# A nanobody against ribosomal protein L25

A tyrosine sits in the middle of this site, on a strand that runs into a loop of glycine, proline and lysines. Histidines, isoleucines and an aspartate on nearby strands complete the surface. The target is the 50S ribosomal protein L25 of Buchnera aphidicola, and the binder is a 113-residue nanobody.

Target sequence: MIIIYGEERIHTGKSASRRLRKNNNQIPSIIYGPKKPILHISLDHNTVFHLQQNNNFNNCLLTIKIAHKSYVVSVHAVQRHCFKKKILHIDFLYQ

Starting nanobody: DVQLQASGGGSVQAGGSLRLSCVASQNLGSDIPMGWYRQVPGSQRERVALIQDDETVYAGSVEGRFTISRDNAKNSIYLQMNNLKPEDSAVYYCRADDSPTYWGQGTQVTVSS

Folding the sequences together gives this model.
Amino acid sequence: MIIIYGEERIHTGKSASRRLRKNNNQIPSIIYGPKKPILHISLDHNTVFHLQQNNNFNNCLLTIKIAHKSYVVSVHAVQRHCFKKKILHIDFLYQ
Amino acid sequence: DVQLQASGGGSVQAGGSLRLSCVASQNLGSDIPMGWYRQVPGSQRERVALIQDDETVYAGSVEGRFTISRDNAKNSIYLQMNNLKPEDSAVYYCRADDSPTYWGQGTQVTVSS
Repeated sequence: MIIIYGEERIHTGKSASRRLRKNNNQIPSIIYGPKKPILHISLDHNTVFHLQQNNNFNNCLLTIKIAHKSYVVSVHAVQRHCFKKKILHIDFLYQ
Repeated sequence: DVQLQASGGGSVQAGGSLRLSCVASQNLGSDIPMGWYRQVPGSQRERVALIQDDETVYAGSVEGRFTISRDNAKNSIYLQMNNLKPEDSAVYYCRADDSPTYWGQGTQVTVSS
């Protein structure tokens, strides 16, 4: 079971997401699924990038820990930069 | 099983508009995420827009130009696409995430410069 630590986002949207990627090297991400609210989070880019290279990140269950809460999720979509090795956004699905 | 039928694609000039529709074969509650993905040959599918309980999420490349909406009485979601650009050309698929995920067959959008 892969465990990733993240933070809940207060500010969302295009400008906030751009600042998050540029200034903090974070990946804006969302968790959604049937009958549960959309949760907006951020993850460390380098941590996730390393996990993708060394693990079957896209095909297994993950635990995302945010403060005192844990969410079991799967990767549902990944948006990548078209020519840089950079992850722009990840959609996760509640399990 | 839920079946999703996407329609409304076509060819337009850059700067033009199209409205995509996706009809589900069953009444899905508003708390079931639904959305639009697009794909060009040789590339991975990207999420364009998502709607759940009237909350919407857009890809940065389309924010401000595209609007997703839901009509629960018609079991439908829509994608209003304005100010279309050649890079918006793709097959557009609708999706519903009701455990399991269901996909529509897609509708082609072609934007000429």

The structures and binding outcomes here are all computational predictions, with nothing measured. Numbering runs sequentially along each chain and follows no antibody scheme. Each design is built on the current lead, initially the starting nanobody, and compared with it.

## CDR3 and the target's His76

The first design puts serine in place of Thr101, a CDR3 residue that only grazes the target's His76. It is predicted to bind worse, and the model no longer places the nanobody with confidence. Serine keeps the hydroxyl and drops a methyl group, but so faint a contact does not readily explain the loss.

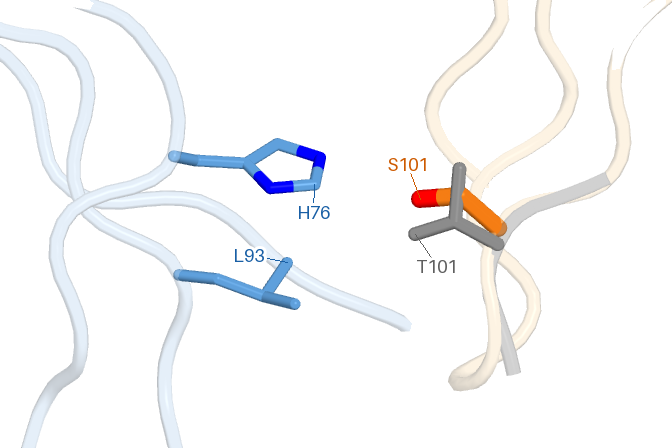
Serine in place of Thr101, laid onto the lead's pose near His76 and Leu93, with the old side chain gray, the new one orange and target residues blue. Here and below, any dashes link polar atoms that lie close in one sampled model; a bond that most other predictions lack is treated as absent in the text.

Next comes aspartate in place of Arg95, which hydrogen-bonds to the target's Tyr32 and His76 and lies against the histidine ring. Predicted affinity falls, and the binding position becomes uncertain. Aspartate is much shorter and opposite in charge, so it probably cannot reproduce arginine's reach or its donated hydrogen bonds.

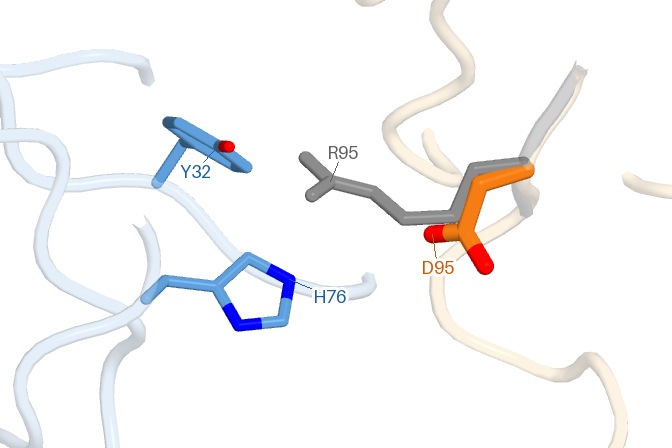
Aspartate in place of Arg95, laid onto the lead's pose beside the target's Tyr32 and His76.

## The target's strands and the Pro34 loop

In CDR2, one design combines histidine in place of Glu55 with tyrosine in place of Val57. The glutamate rests against the target's Ile38 and hydrogen-bonds to His40, while the valine meets Ile30. The modelled interface deteriorates sharply, leaving no reliable arrangement to inspect. Rings may crowd this stretch of the surface, though neither replacement can be blamed individually.

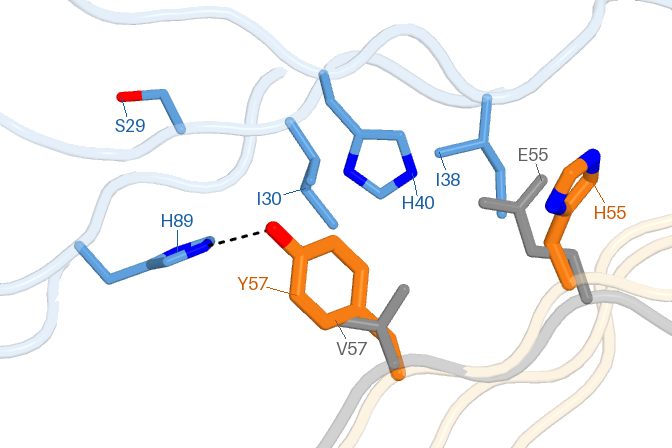
Histidine in place of Glu55 and tyrosine in place of Val57, with the target's Ile30, Ile38 and His40.

Serine in place of Asp98 alters a CDR3 residue that just brushes the target's Pro34. Predicted affinity is essentially unchanged, so the lead stays. Serine makes the same glancing contact, which suggests that the negative charge contributes little here.

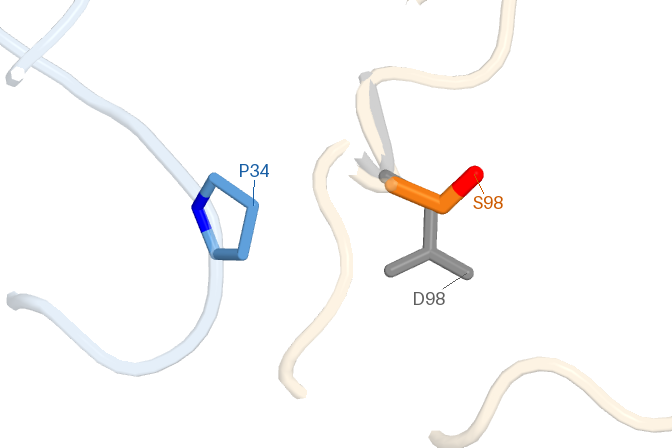
Serine in place of Asp98, near the target's Pro34.

The binder's Pro33, in CDR1, nestles against the target's Tyr32 and Gly33. With leucine in its place, the nanobody is predicted to bind far worse, and its placement is unresolved. A compact ring suits a close approach to glycine, which has no side chain. Leucine probably fits that space poorly, and it also gives up proline's restraint on the backbone.

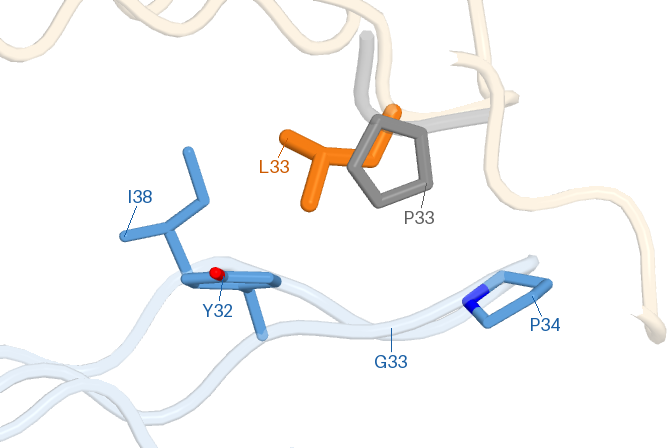
Leucine in place of Pro33, beside the target's Tyr32, Gly33, Pro34 and Ile38.

Another design pairs serine in place of Gln52 with glycine in place of Ser99. Gln52, in CDR2, hydrogen-bonds to the backbone of the target's Gly33 and Lys36 and leans on Ile38, whereas Ser99, in CDR3, only skims Pro34. The predicted effect is strongly negative, with no dependable model of the complex. Losing glutamine's reach is a plausible cause, but this pair cannot separate that from added flexibility in CDR3.

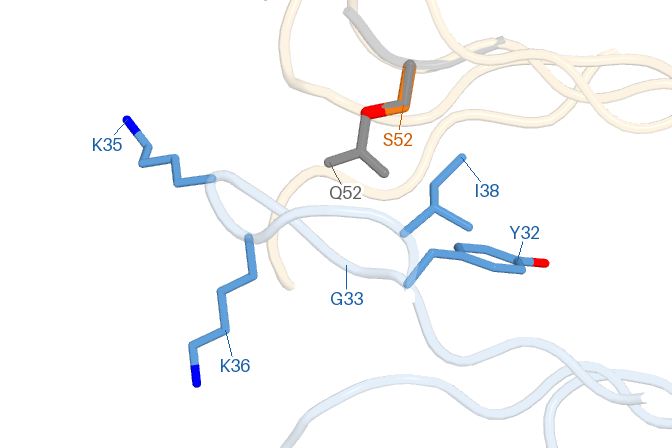
Serine in place of Gln52, laid onto the lead's pose by the target's Gly33, Lys36 and Ile38.

Threonine in place of Glu55 now changes the residue facing the target's Ile38 and His40 on its own. The design is predicted to bind about as well as the current lead and is not carried forward. Threonine keeps the contact with Ile38 but loses the hydrogen bond to His40, and the binder's Arg95 loses its bond to the target's Tyr32. Both bonds appear dispensable in this setting.

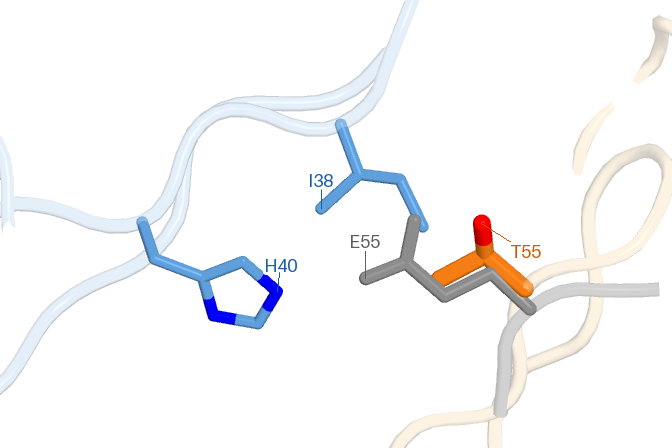
Threonine in place of Glu55, next to the target's Ile38 and His40.

## Around the target's Tyr32

Leu50, in CDR2, lies against the ring of the target's Tyr32. The next design has arginine in place of Leu50, along with glycine in place of Thr101 at the fringe of His76. Predicted affinity falls steeply, and the model cannot settle on an orientation. A long, charged side chain could be costly in a nonpolar contact, although the glycine may share responsibility.

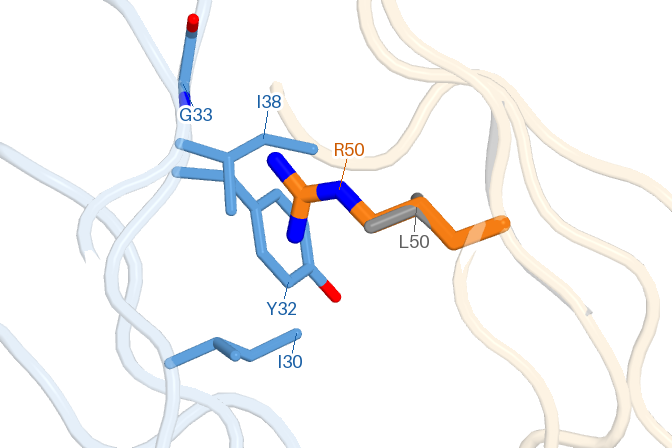
Arginine in place of Leu50, laid onto the lead's pose among the target's Ile30, Tyr32 and Ile38.

Asparagine in place of Leu50 changes that same contact with Tyr32 and nothing else. This design is predicted to bind much worse and has no trustworthy docking position. Asparagine is close to leucine in size, so polarity is the likely problem: an amide is costly to strip of water unless it finds hydrogen-bond partners.

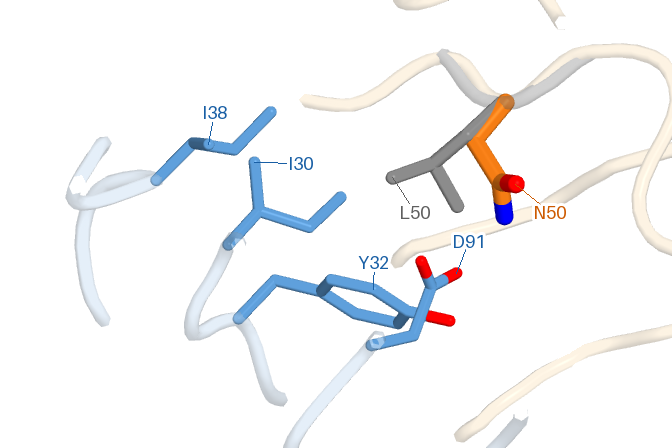
Asparagine in place of Leu50, laid onto the lead's pose near the target's Ile30, Tyr32, Ile38 and Asp91.

Alanine in place of Gln52, as a single replacement, takes away the amide that engages the backbone of the target's Gly33 and Lys36 and shortens the side chain beside Ile38. The modelled interface deteriorates severely, and the complex is poorly defined. Like serine, alanine is presumably too short to reach the loop. Trimming position 52 is therefore enough to cause a large predicted loss without any change in CDR3.

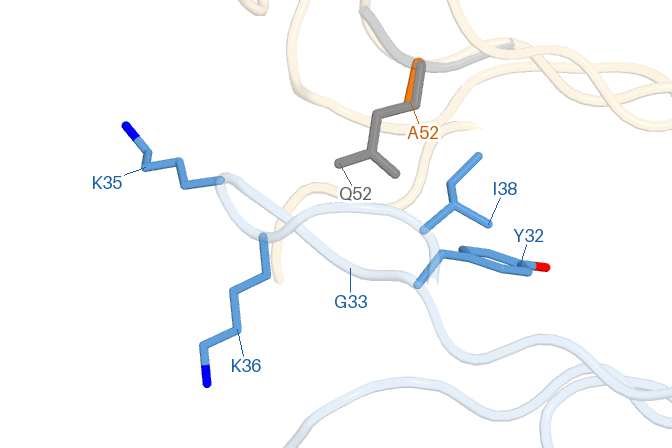
Alanine in place of Gln52, laid onto the lead's pose by the target's Gly33, Lys36 and Ile38.

Tyrosine in place of Leu50 offers the target's Tyr32 an aromatic neighbor instead of an aliphatic one. The predicted effect is large and negative, again without a credible placement. Aromatic rings can stack well, but this one may be too bulky and rigid for the space. Taken together, the variants suggest that position 50 needs both moderate size and a nonpolar surface.

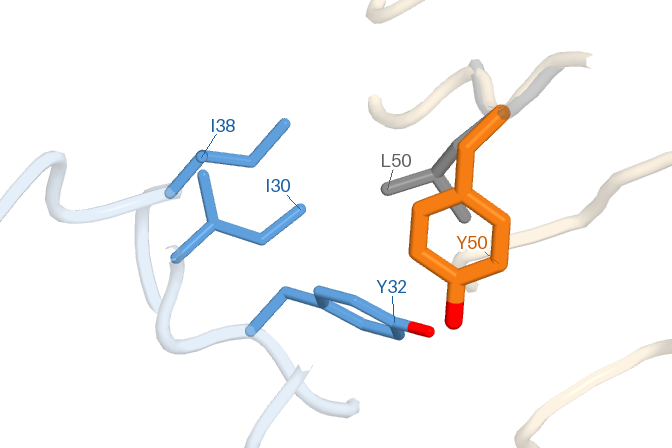
Tyrosine in place of Leu50, laid onto the lead's pose among the target's Ile30, Tyr32 and Ile38.

## Along the target's Pro34 and Lys35

Glutamate in place of Asp98 lengthens the side chain that skirts the target's Pro34 while keeping its charge. The predicted effect is neutral, and the lead is unchanged. The contact remains marginal. Elsewhere, the binder's Glu63 gains a hydrogen bond to the backbone of the target's Lys14, and Arg95 loses its bond to Tyr32. As with serine, position 98 seems tolerant because it is hardly engaged.

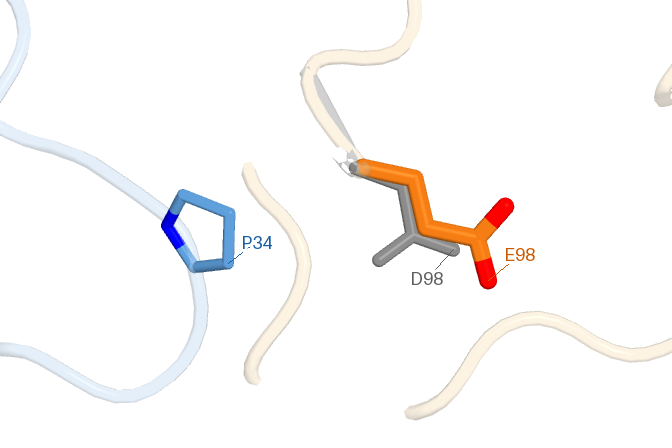
Glutamate in place of Asp98, near the target's Pro34.

In CDR1, Asp31 lies against the target's Lys35, and their backbones share a hydrogen bond. With proline in place of Asp31, predicted affinity rises, and this design becomes the current lead. Proline preserves both interactions, although the binder's Val57 slips away from the target's Ile30. A backbone bond needs no acidic side chain, and proline may help by holding CDR1 in a suitable shape.

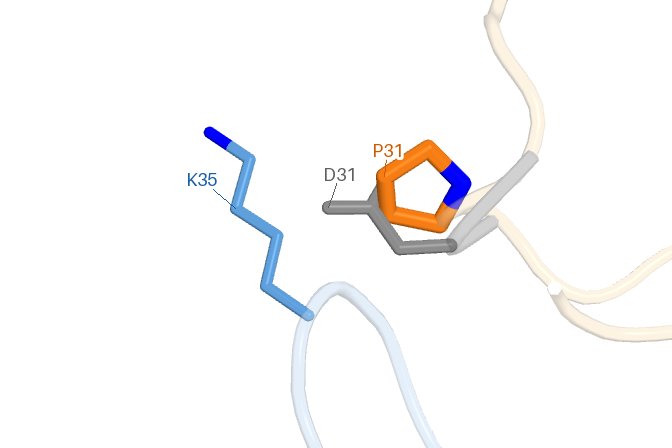
Proline in place of Asp31, against the target's Lys35.

On this Pro31 background come threonine in place of Ser99 and serine in place of Thr101. Ser99 lightly touches the target's Pro34, and Thr101 now sits against His76. The modelled interface improves, and both replacements join the lead. Thr99 still only grazes Pro34, Ser101 has no consistent target contact, and Val57 returns to Ile30. These contacts do not clearly explain the gain. Serine at 101 was unfavorable alone in the starting nanobody, so its effect may depend on context, or Thr99 may outweigh it.

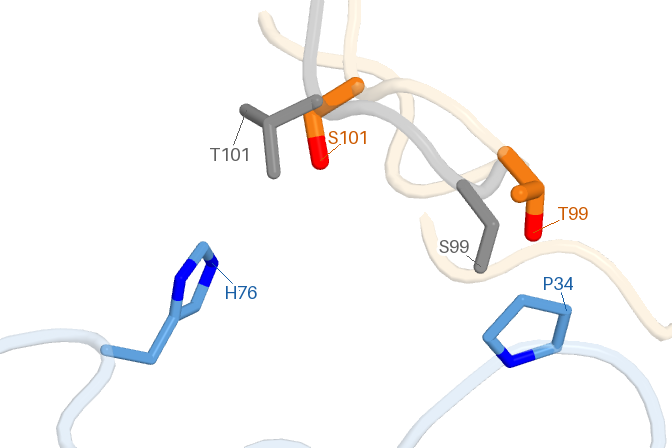
Threonine in place of Ser99 and serine in place of Thr101, with the target's Pro34 and His76.

## From Gln79 across to Tyr32

Isoleucine in place of Ala59 enlarges a CDR2 residue in faint contact with the target's Gln79. The design is predicted to bind far better and takes over as the current lead. Isoleucine touches Gln79 just as lightly, so direct contact does not account for a gain this large. The branched side chain might steady its own stretch of the nanobody, but that is conjecture.

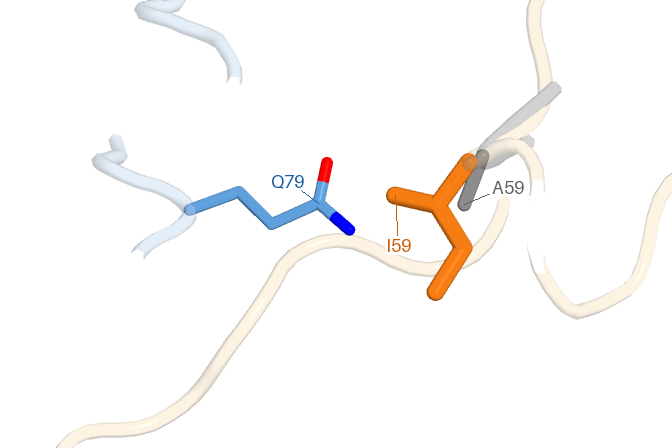
Isoleucine in place of Ala59, near the target's Gln79.

That lead then receives asparagine in place of Pro33 and tryptophan in place of Glu55. The proline sits against the target's Tyr32 and Gly33, and the glutamate contacts Ile38 and His40. Predicted affinity falls dramatically, and the nanobody's position becomes doubtful. The result fits the earlier losses with leucine at 33 and with the pair containing histidine at 55, but either replacement could be responsible.

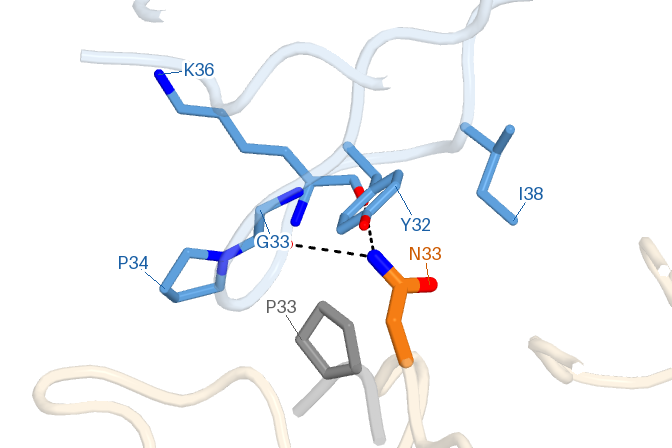
Asparagine in place of Pro33, beside the target's Tyr32, Gly33, Pro34 and Ile38.

## What the target wants

The best design overall carries Pro31, Ile59, Thr99 and Ser101. It is predicted to bind far better than the starting nanobody, with a confidently modelled interface.

Final nanobody: DVQLQASGGGSVQAGGSLRLSCVASQNLGSPIPMGWYRQVPGSQRERVALIQDDETVYIGSVEGRFTISRDNAKNSIYLQMNNLKPEDSAVYYCRADDTPSYWGQGTQVTVSS

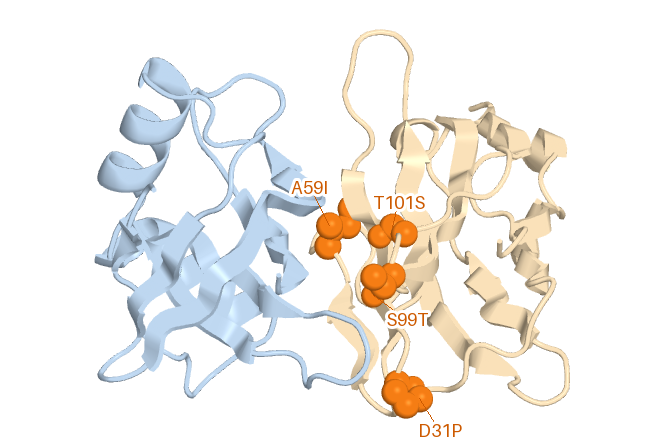
The final complex, with the target pale blue, the binder pale orange and side chains that differ from the start as orange spheres.

The predictions favor keeping the center intact. The target's Tyr32 and Gly33 suit the binder's compact Pro33, with nonpolar Leu50 also against the tyrosine. Position 52 wants glutamine's long, polar reach to the backbone of Gly33 and Lys36. The target's His76 takes hydrogen bonds and close contact from the binder's Arg95 and Asp97. The final model also has the binder's Ile32 against Pro34, Arg47 in a salt bridge with Asp91, and the Gly60 backbone bonded to Lys14, although these binder positions and Asp97 were never varied.

The predicted gains come at the margins: proline at 31, isoleucine at 59, and Thr99 with Ser101 as a pair. Position 98 accepts serine or either acid, and position 55 accepts threonine as well as glutamate. The models argue against replacing Pro33, shortening Gln52, making Arg95 acidic, or putting polar or bulky side chains at 50. Rings at 55 and 57 also deserve caution, though they appear only in combined replacements.